Biochemist: A binder here has to satisfy exposed backbone along strand edges and a surface mixing acidic, basic and nonpolar side chains, all in competition with water. The target is a Streptococcal pilin isopeptide linker domain-containing protein from Eubacteriales.

Target sequence: MQRKTVRCTVLSLALATAAFARYNVTWECTPRLTFSGTTATAGLVVKAQAGASIEADLTLYRLNGSRQIEVASWSESGAVSLAFSDTVSCSRGYDYLLEVDVTVVGDGGSDYITKSASATCN

Starting minibinder: DYELEIIFDIPKGVLTVYIYKDGSFYYEFYRDEDGKSYLIFSKNMKAKSKEELIRKIARIVRRALRKV

Backbone model:
């Protein structure tokens, strides 16, 4: 069995994220995070032009000071639209951050979208 | 059992991606903080094509960069 390793150095977000296009083929990208007791509902709505494909990664983080630790994640896809919702059991007394990373590919363009929603589990 | 390991050295952390022959991959990002290393995120995923794999890895790298 042959295994290969490639090592890359990545300097900063500013260098890696230069000059991204605004929404070309995306009409809506809306994350939502709500709580009912200790149950979080993580949601995402994406709407795009006809013929577009949608890929979305959702990551839910628990916040503890400056530290953000993943407690759940989802990988979803759709055509033209995506409506996602799921629940996660969380810990009372913490702030949570839902980050979504979305790629929308349509005829004549692509969108690379990062958005977030936050809430506190009381 | 992985076919390819990609190691991304990021300021204050390391993102590692393991790619398997069956089209699945595993990624993990550890961030260094005060002399300790913490797992920030990880997941096993699949990609249906090389193009989808590249798009997914690009999103994961950008995600890691936001956490430093």
């Amino acid at each position: 069995m042959q295994r290969k390793t490639v090592r890359c150095t990545v300097l900063s977000l500013a260098l890696a994220t230069a000059a991204f296009a605004r929404y070309n083929v995306t009409w809506e990208c809306t994350p939502r995070l709500t709580f009912s007791g200790t149950t979080a509902t993580a949601g995402l709505v994406v709407k795009a032009q006809a013929g577009a494909s949608i890929e979305a990664d959702l990551t839910l983080y628990r916040l503890n000071g400056s530290r953000q630790i993943e407690v759940a994640s989802w990988s979803e896809s759709g055509a033209v639209s995506l409506a996602f919702s799921d629940t996660v059991s969380c810990s009372r007394g913490y702030d949570y951050l839902l980050e979504v990373d979305v790629t929308v590919v349509g005829d004549g363009g692509s969108d690379y979208i990062t958005k977030s929603a936050s809430a506190t589990c009381n | 059992d992985y076919e390819l390991e990609i190691i991304f050295d990021i300021p204050k952390g390391v993102l590692t991606v393991y790619i398997y022959k069956d089209g699945s991959f595993y990624y993990e990002f550890y961030r260094d903080e005060d002399g300790k290393s913490y797992l920030i995120f990880s997941k096993n995923m699949k990609a249906k094509s090389k193009e989808e794999l590249i798009r997914k890895i690009a999103r994961i790298v950008r995600r890691a960069l936001r956490k430093v």

Structural biologist: Every structure and binding outcome here is a computational prediction, with no assay behind it. The binder's first strand pairs with target K4 to V10, its fourth strand runs past target E70, and its helix faces an acidic patch. Each variant is compared with the parent sequence, the best design so far.

Biochemist: What is the expected effect of I10F on binding?

Structural biologist: It is expected to enhance binding. The isoleucine only grazes target V10, whereas phenylalanine packs against it. The larger nonpolar side chain probably explains the gain, although binder P11 loses contact with target L11. This becomes the parent sequence.

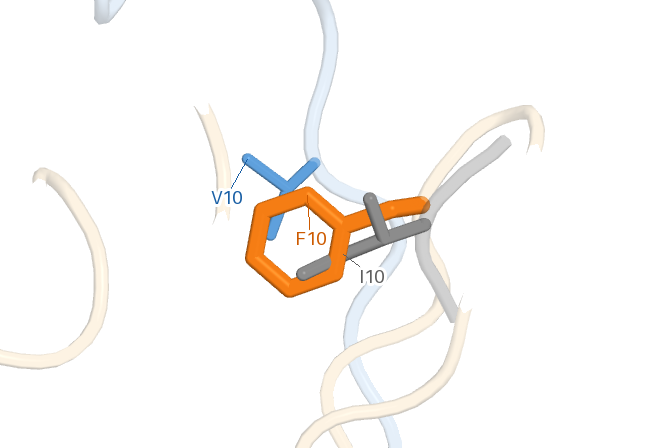
I10F beside target V10, with the old side chain gray, the new one orange and the target blue. These views use one predicted model apiece and draw its polar contacts as dashes; the description keeps to bonds found in a majority of the models.

Biochemist: Does L4M+F41W make this a better binder?

Structural biologist: No, a worse one by prediction. Methionine rests on target K4 as leucine does, but tryptophan loses phenylalanine's packing on target E70, and binder I40 loses its backbone hydrogen bond there. The bigger ring may displace the fourth strand, though neither substitution is isolated.

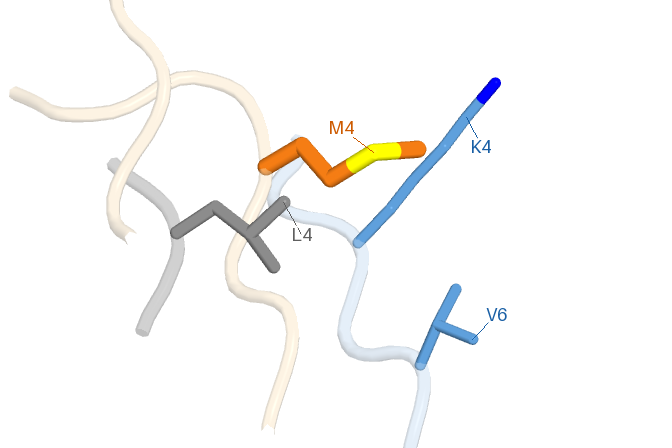
L4M with target K4 and V6.

Biochemist: Does L39E leave binding intact?

Structural biologist: Yes, essentially untouched in the model. Both side chains merely brush target I69, so the added charge seems to have little to act on. The parent sequence keeps leucine.

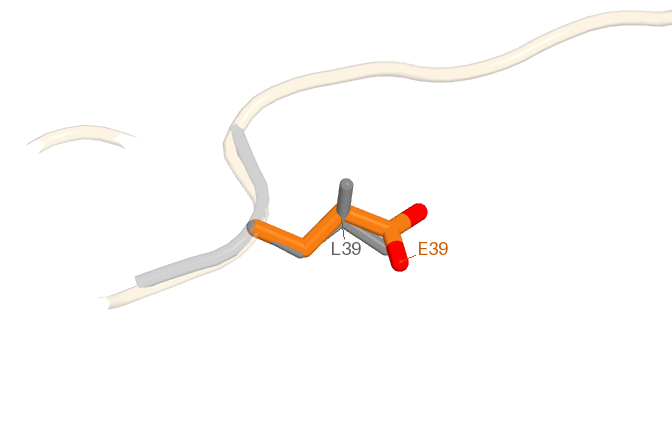
L39E, with no target residue near enough to draw.

Biochemist: Should I expect I7T+M45Q to boost binding?

Structural biologist: Yes, a boost is predicted, and both are kept. Threonine retains the backbone bonds to target V6 and C8 but gives up packing on target T5. Glutamine, like methionine, only skims target D57 and S75. These contacts don't explain the gain.

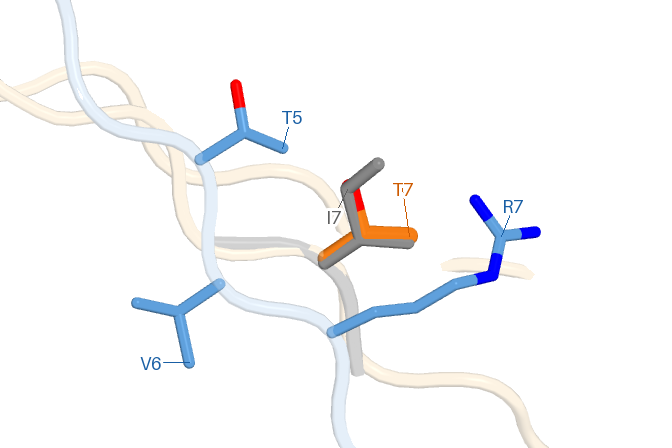
I7T with target T5, V6 and R7.

Biochemist: What should D1E+D9E+K43R+L65K do?

Structural biologist: It is expected to diminish binding. Position 1 stays marginal, and binder E9 keeps the salt bridge to target R7 but loses the packing. Binder R43 shifts its hydrogen bonds from target S73 to W74 and S75, while lysine at 65 leaves target L13 for S12. Losing that nonpolar contact is one possible cost.

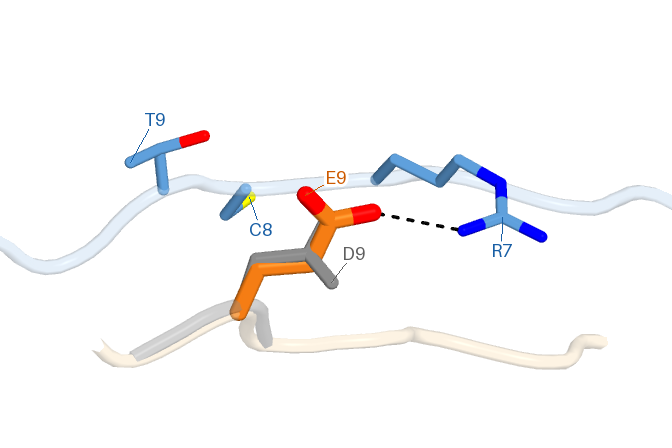
D9E with target R7, C8 and T9.

Biochemist: Does E3Y+R31A+Y38D+L65V make a better binder?

Structural biologist: Yes, it is predicted to, and all are carried forward. Tyrosine at 3 adds packing on target M1 and R3 and a backbone bond to target Q2. Aspartate at 38 turns packing on target R67 into a salt bridge, while alanine removes a nearby positive charge at 31. Valine still covers target L13. Longer strand pairing and better charge matching may both contribute.

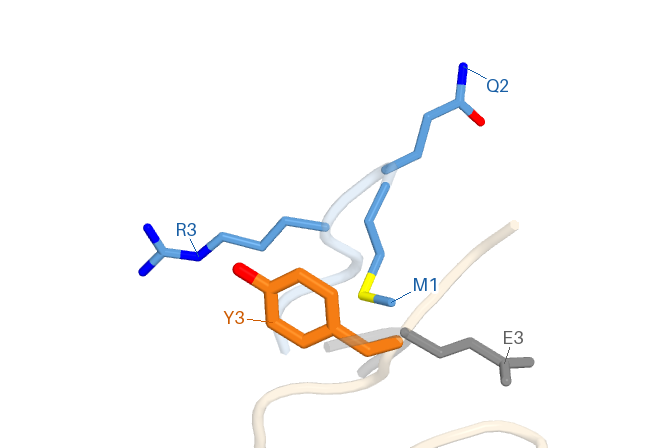
E3Y with target M1, Q2 and R3.

Biochemist: Does D9S+F10H+D38Y+K67R leave binding intact?

Structural biologist: No, it impairs predicted binding. Serine loses the salt bridge to target R7 and the backbone bond to target C8. Histidine trades target V10 for L13, and tyrosine gives up the bridge to target R67. Arginine keeps lysine's links to target Q68 and E99, so the other substitutions look likelier causes.

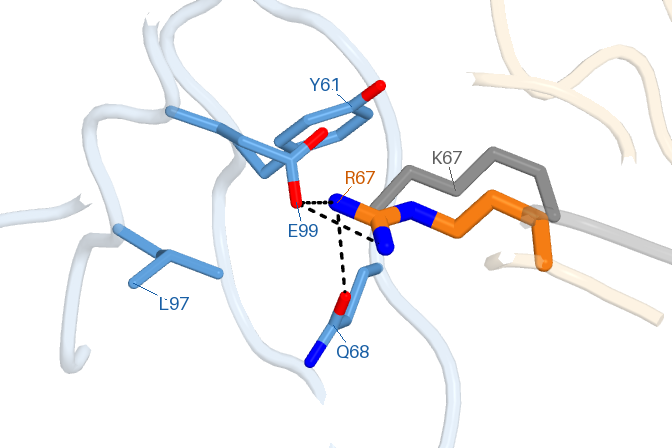
K67R with target Y61, Q68, L97 and E99.

Biochemist: Should I expect A31E to boost binding?

Structural biologist: No, expect a steep decline. Where alanine hardly reaches target R67, glutamate forms a salt bridge, yet binder F8 loses its packing on target V10. Binder E33 and D38 already engage that arginine, so another acid may crowd them with like charge. An extra salt bridge need not help.

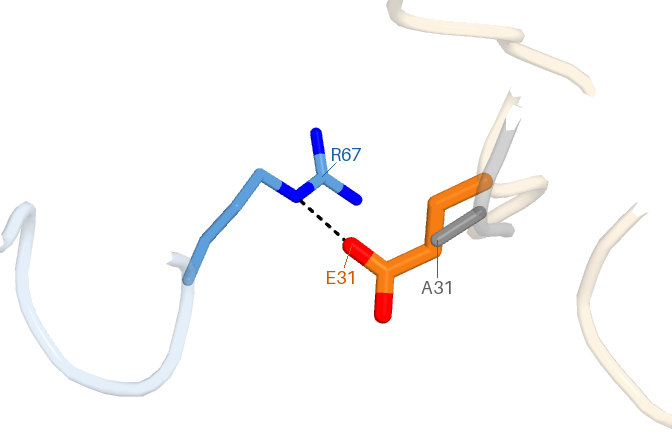
A31E with target R67.

Biochemist: What is the expected effect of T7Y?

Structural biologist: It is expected to have essentially no effect. Tyrosine adds packing on target T5 and keeps the backbone bonds to target V6 and C8, which may matter more than the side chain. Threonine stays in the parent sequence.

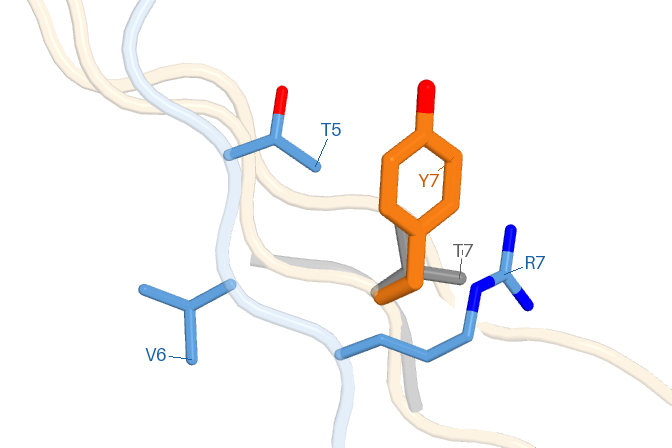
T7Y with target T5, V6 and R7.

Biochemist: Does F41Y+K56Y+R62L+R66H make a better binder?

Structural biologist: No, a far worse one by prediction, with no reliable placement on the target. In the parent sequence, binder F41 lies on target E70, binder K56 bonds to target S75, and binder R62 is peripheral. Binder R66 bridges target E99 and D101, which a shorter, mostly neutral histidine would struggle to do, though the blame cannot be apportioned.

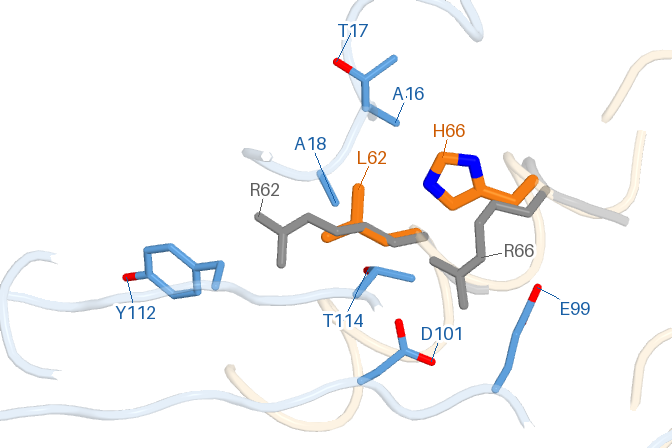
R66H and R62L laid onto the earlier design's pose, with target residues including E99, D101, Y112 and T114.

Biochemist: Does F10Y+F41E+S42Y leave binding intact?

Structural biologist: No, predicted binding is severely impaired, and the complex is too uncertain to read. The substitutions alter the ring on target V10 and two residues contacting target E70. Placing glutamate against that acid could be repulsive.

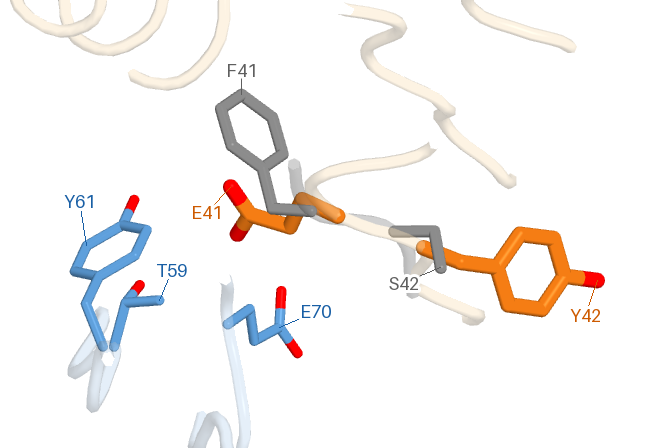
F41E and S42Y laid onto the earlier design's pose, with target T59, Y61 and E70.

Biochemist: Should I expect E5A+T7Y+K56A to boost binding?

Structural biologist: Yes, a boost is likely in the model, and this becomes the parent sequence. Alanine at 5 keeps the backbone bonds to target K4 and V6 but drops the salt bridge to target R3, which binder D1 takes up. Tyrosine adds packing on target T5, and alanine at 56 gives up the bond to target S75. Since T7Y alone changes little, the gain probably needs at least one of the alanines.

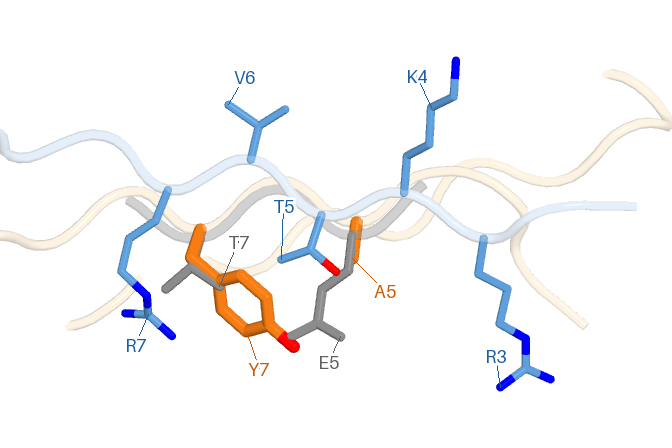
T7Y and E5A with target R3 through R7.

Biochemist: What should D9N+D38S+L39A+R59M do?

Structural biologist: It is expected to diminish binding greatly, leaving no dependable arrangement. Position 39 is marginal, but the other substitutions remove charges paired with the target: binder D9 with R7, binder D38 with R67, and binder R59 with E55 and D57. Their combined loss is a plausible cause.

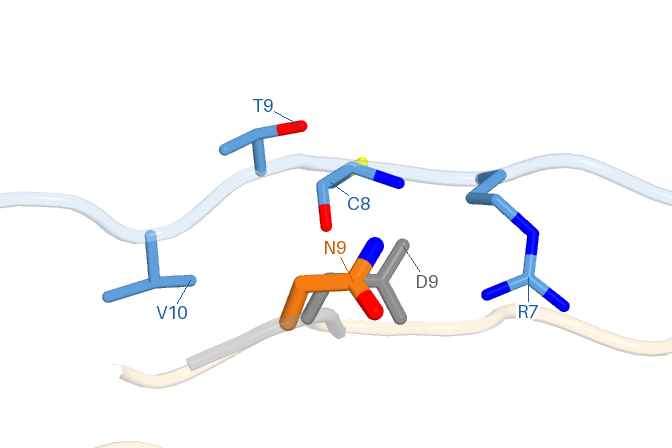
D9N laid onto the earlier design's pose, with target R7 through V10.

Biochemist: Does F8I+D9W+R59K+R63Y make a better binder?

Structural biologist: No, the prediction is far worse and cannot settle on a complex. The variant removes the ring lying on target C8 and V10, the acid facing target R7, and the arginine bridging target D57 and D101. Lysine at 59 keeps its charge but offers fewer hydrogen-bond donors. Both strand and helix may suffer.

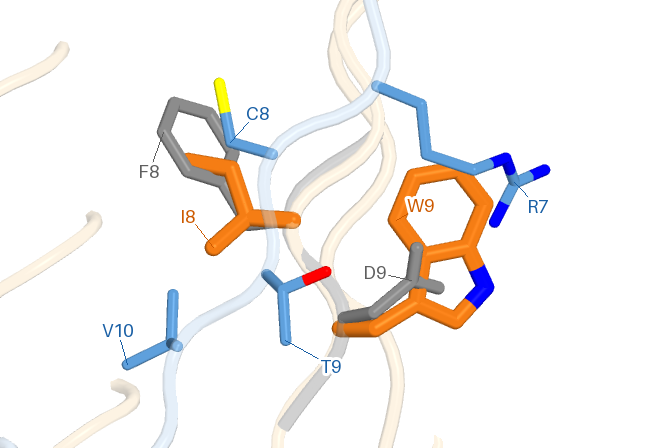
D9W and F8I laid onto the earlier design's pose, with target R7 through V10.

Biochemist: Does L4I+F10E+S42P+R55H leave binding intact?

Structural biologist: No, modelled binding drops sharply, and the new contacts cannot be trusted. Isoleucine is a modest change beside target K4, but glutamate puts charge by target V10, and histidine is a poor replacement for the arginine bridging target E55. Proline lacks an amide hydrogen and may disrupt the strand beside target E70.

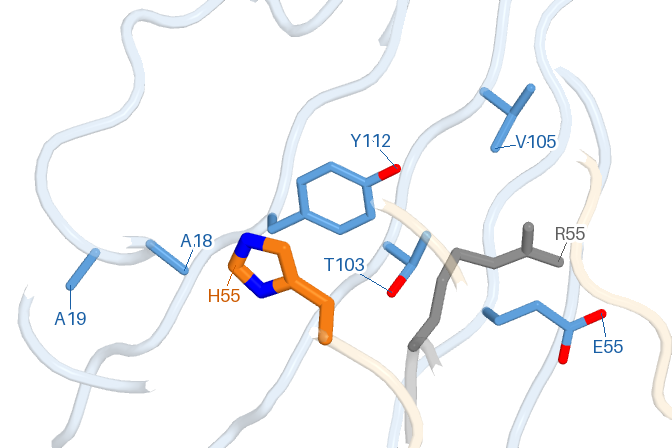
R55H with target residues including E55, T103, V105 and Y112.

Biochemist: Should I expect Y2Q+I6V+E33Y+K43R to boost binding?

Structural biologist: No, expect a decline. Glutamine moves from target R3 to target Q2, position 6 stays marginal, and arginine keeps bonding to target S73. Tyrosine at 33 replaces a bond to target S66 and a salt bridge to target R67 with packing alone. Binder D1 also loses its bridge to target R3, so weaker charge pairing may be responsible.

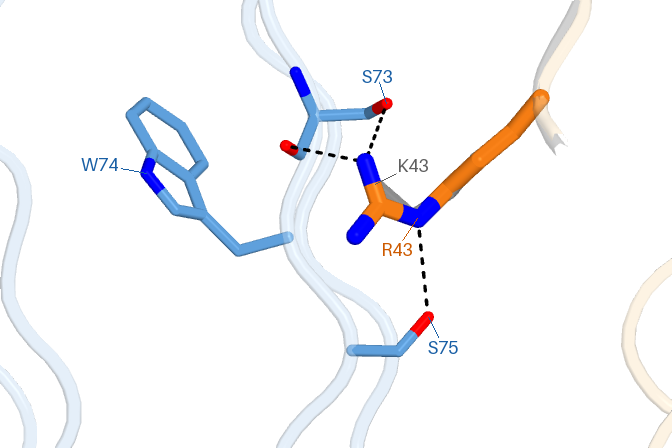
K43R with target S73, W74 and S75.

Biochemist: What is the expected effect of D32Y?

Structural biologist: Expect practically none. Either residue sits at the fringe of target R67, apparently contributing little. The parent sequence is unchanged.

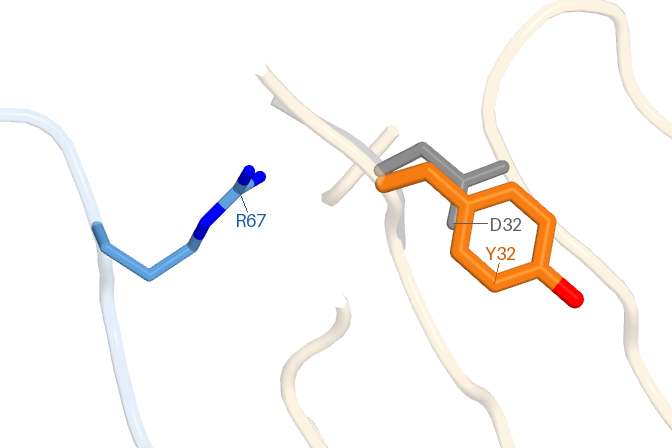
D32Y with target R67.

Biochemist: Does Y7Q+Q45Y make a better binder?

Structural biologist: No, a worse one in the model. Glutamine at 7 keeps the backbone bonds but loses packing on target T5. Tyrosine at 45 rests on target S75 without the hydrogen bond glutamine now makes there, and binder K43 loses a bond to target S73. Given the earlier tolerance at 7, I suspect position 45, without proof.

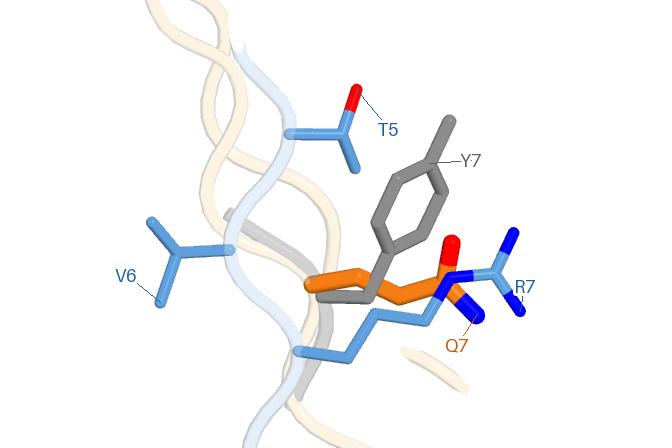
Y7Q with target T5, V6 and R7.

Biochemist: Does D1N+I40M+Q45I leave binding intact?

Structural biologist: No, it badly impairs predicted binding. Asparagine lets go of target R3, and isoleucine at 45 loses the bond to target S75. Binder positions 40 and 42 both lose their backbone bonds to target E70, suggesting that the fourth strand comes loose.

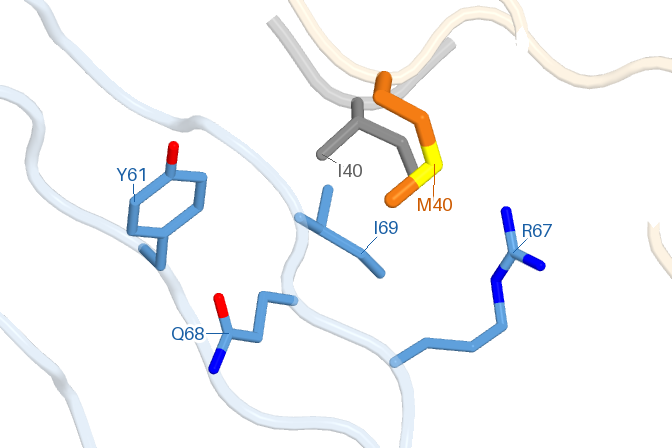
I40M with target Y61, R67, Q68 and I69.

Biochemist: Which design comes out best?

Structural biologist: The parent sequence reached with E5A+T7Y+K56A. Relative to the start it carries E3Y+E5A+I7Y+I10F+R31A+Y38D+M45Q+K56A+L65V, and it is predicted to bind far better, with a confidently modelled interface.

Final sequence: DYYLAIYFDFPKGVLTVYIYKDGSFYYEFYADEDGKSDLIFSKNQKAKSKEELIRAIARIVRRAVRKV

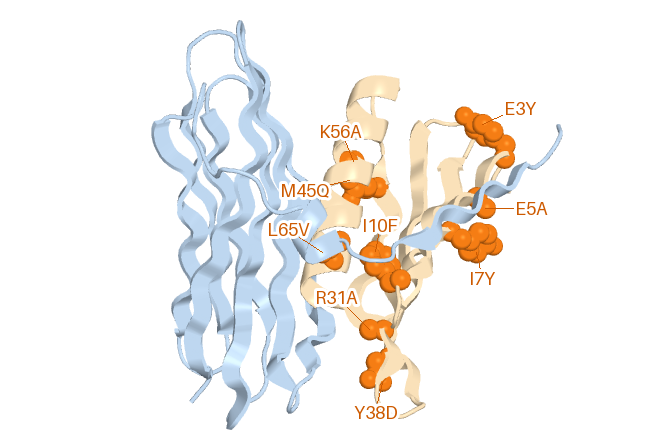
The whole final complex, with the target pale blue, the binder pale orange and side chains that differ from the start as orange spheres.

Biochemist: So what does this target want from a binder?

Structural biologist: The predictions favor a first strand paired with target K4 to V10, with phenylalanines at 8 and 10 covering V10 and aspartate at 9 facing target R7. They favor a fourth strand held against target E70 by binder I40, F41 and S42, followed by K43 and Q45 bonding to target S73 and S75. Acids at 33 and 38 suit target R67, and a nonpolar residue at 65 suits target L13. On the helix, binder R55, R59, R63, R66 and K67 match target E55, D57, E99 and D101. Much of this rests on grouped substitutions, with I10F the only gain isolated.

Positions 7, 32 and 39 tolerate the single changes tried, and alanine serves at 5, 31 and 56. The predictions argue against glutamate at 31, against stripping paired charges, and against substitutions that loosen the backbone pairing at target E70.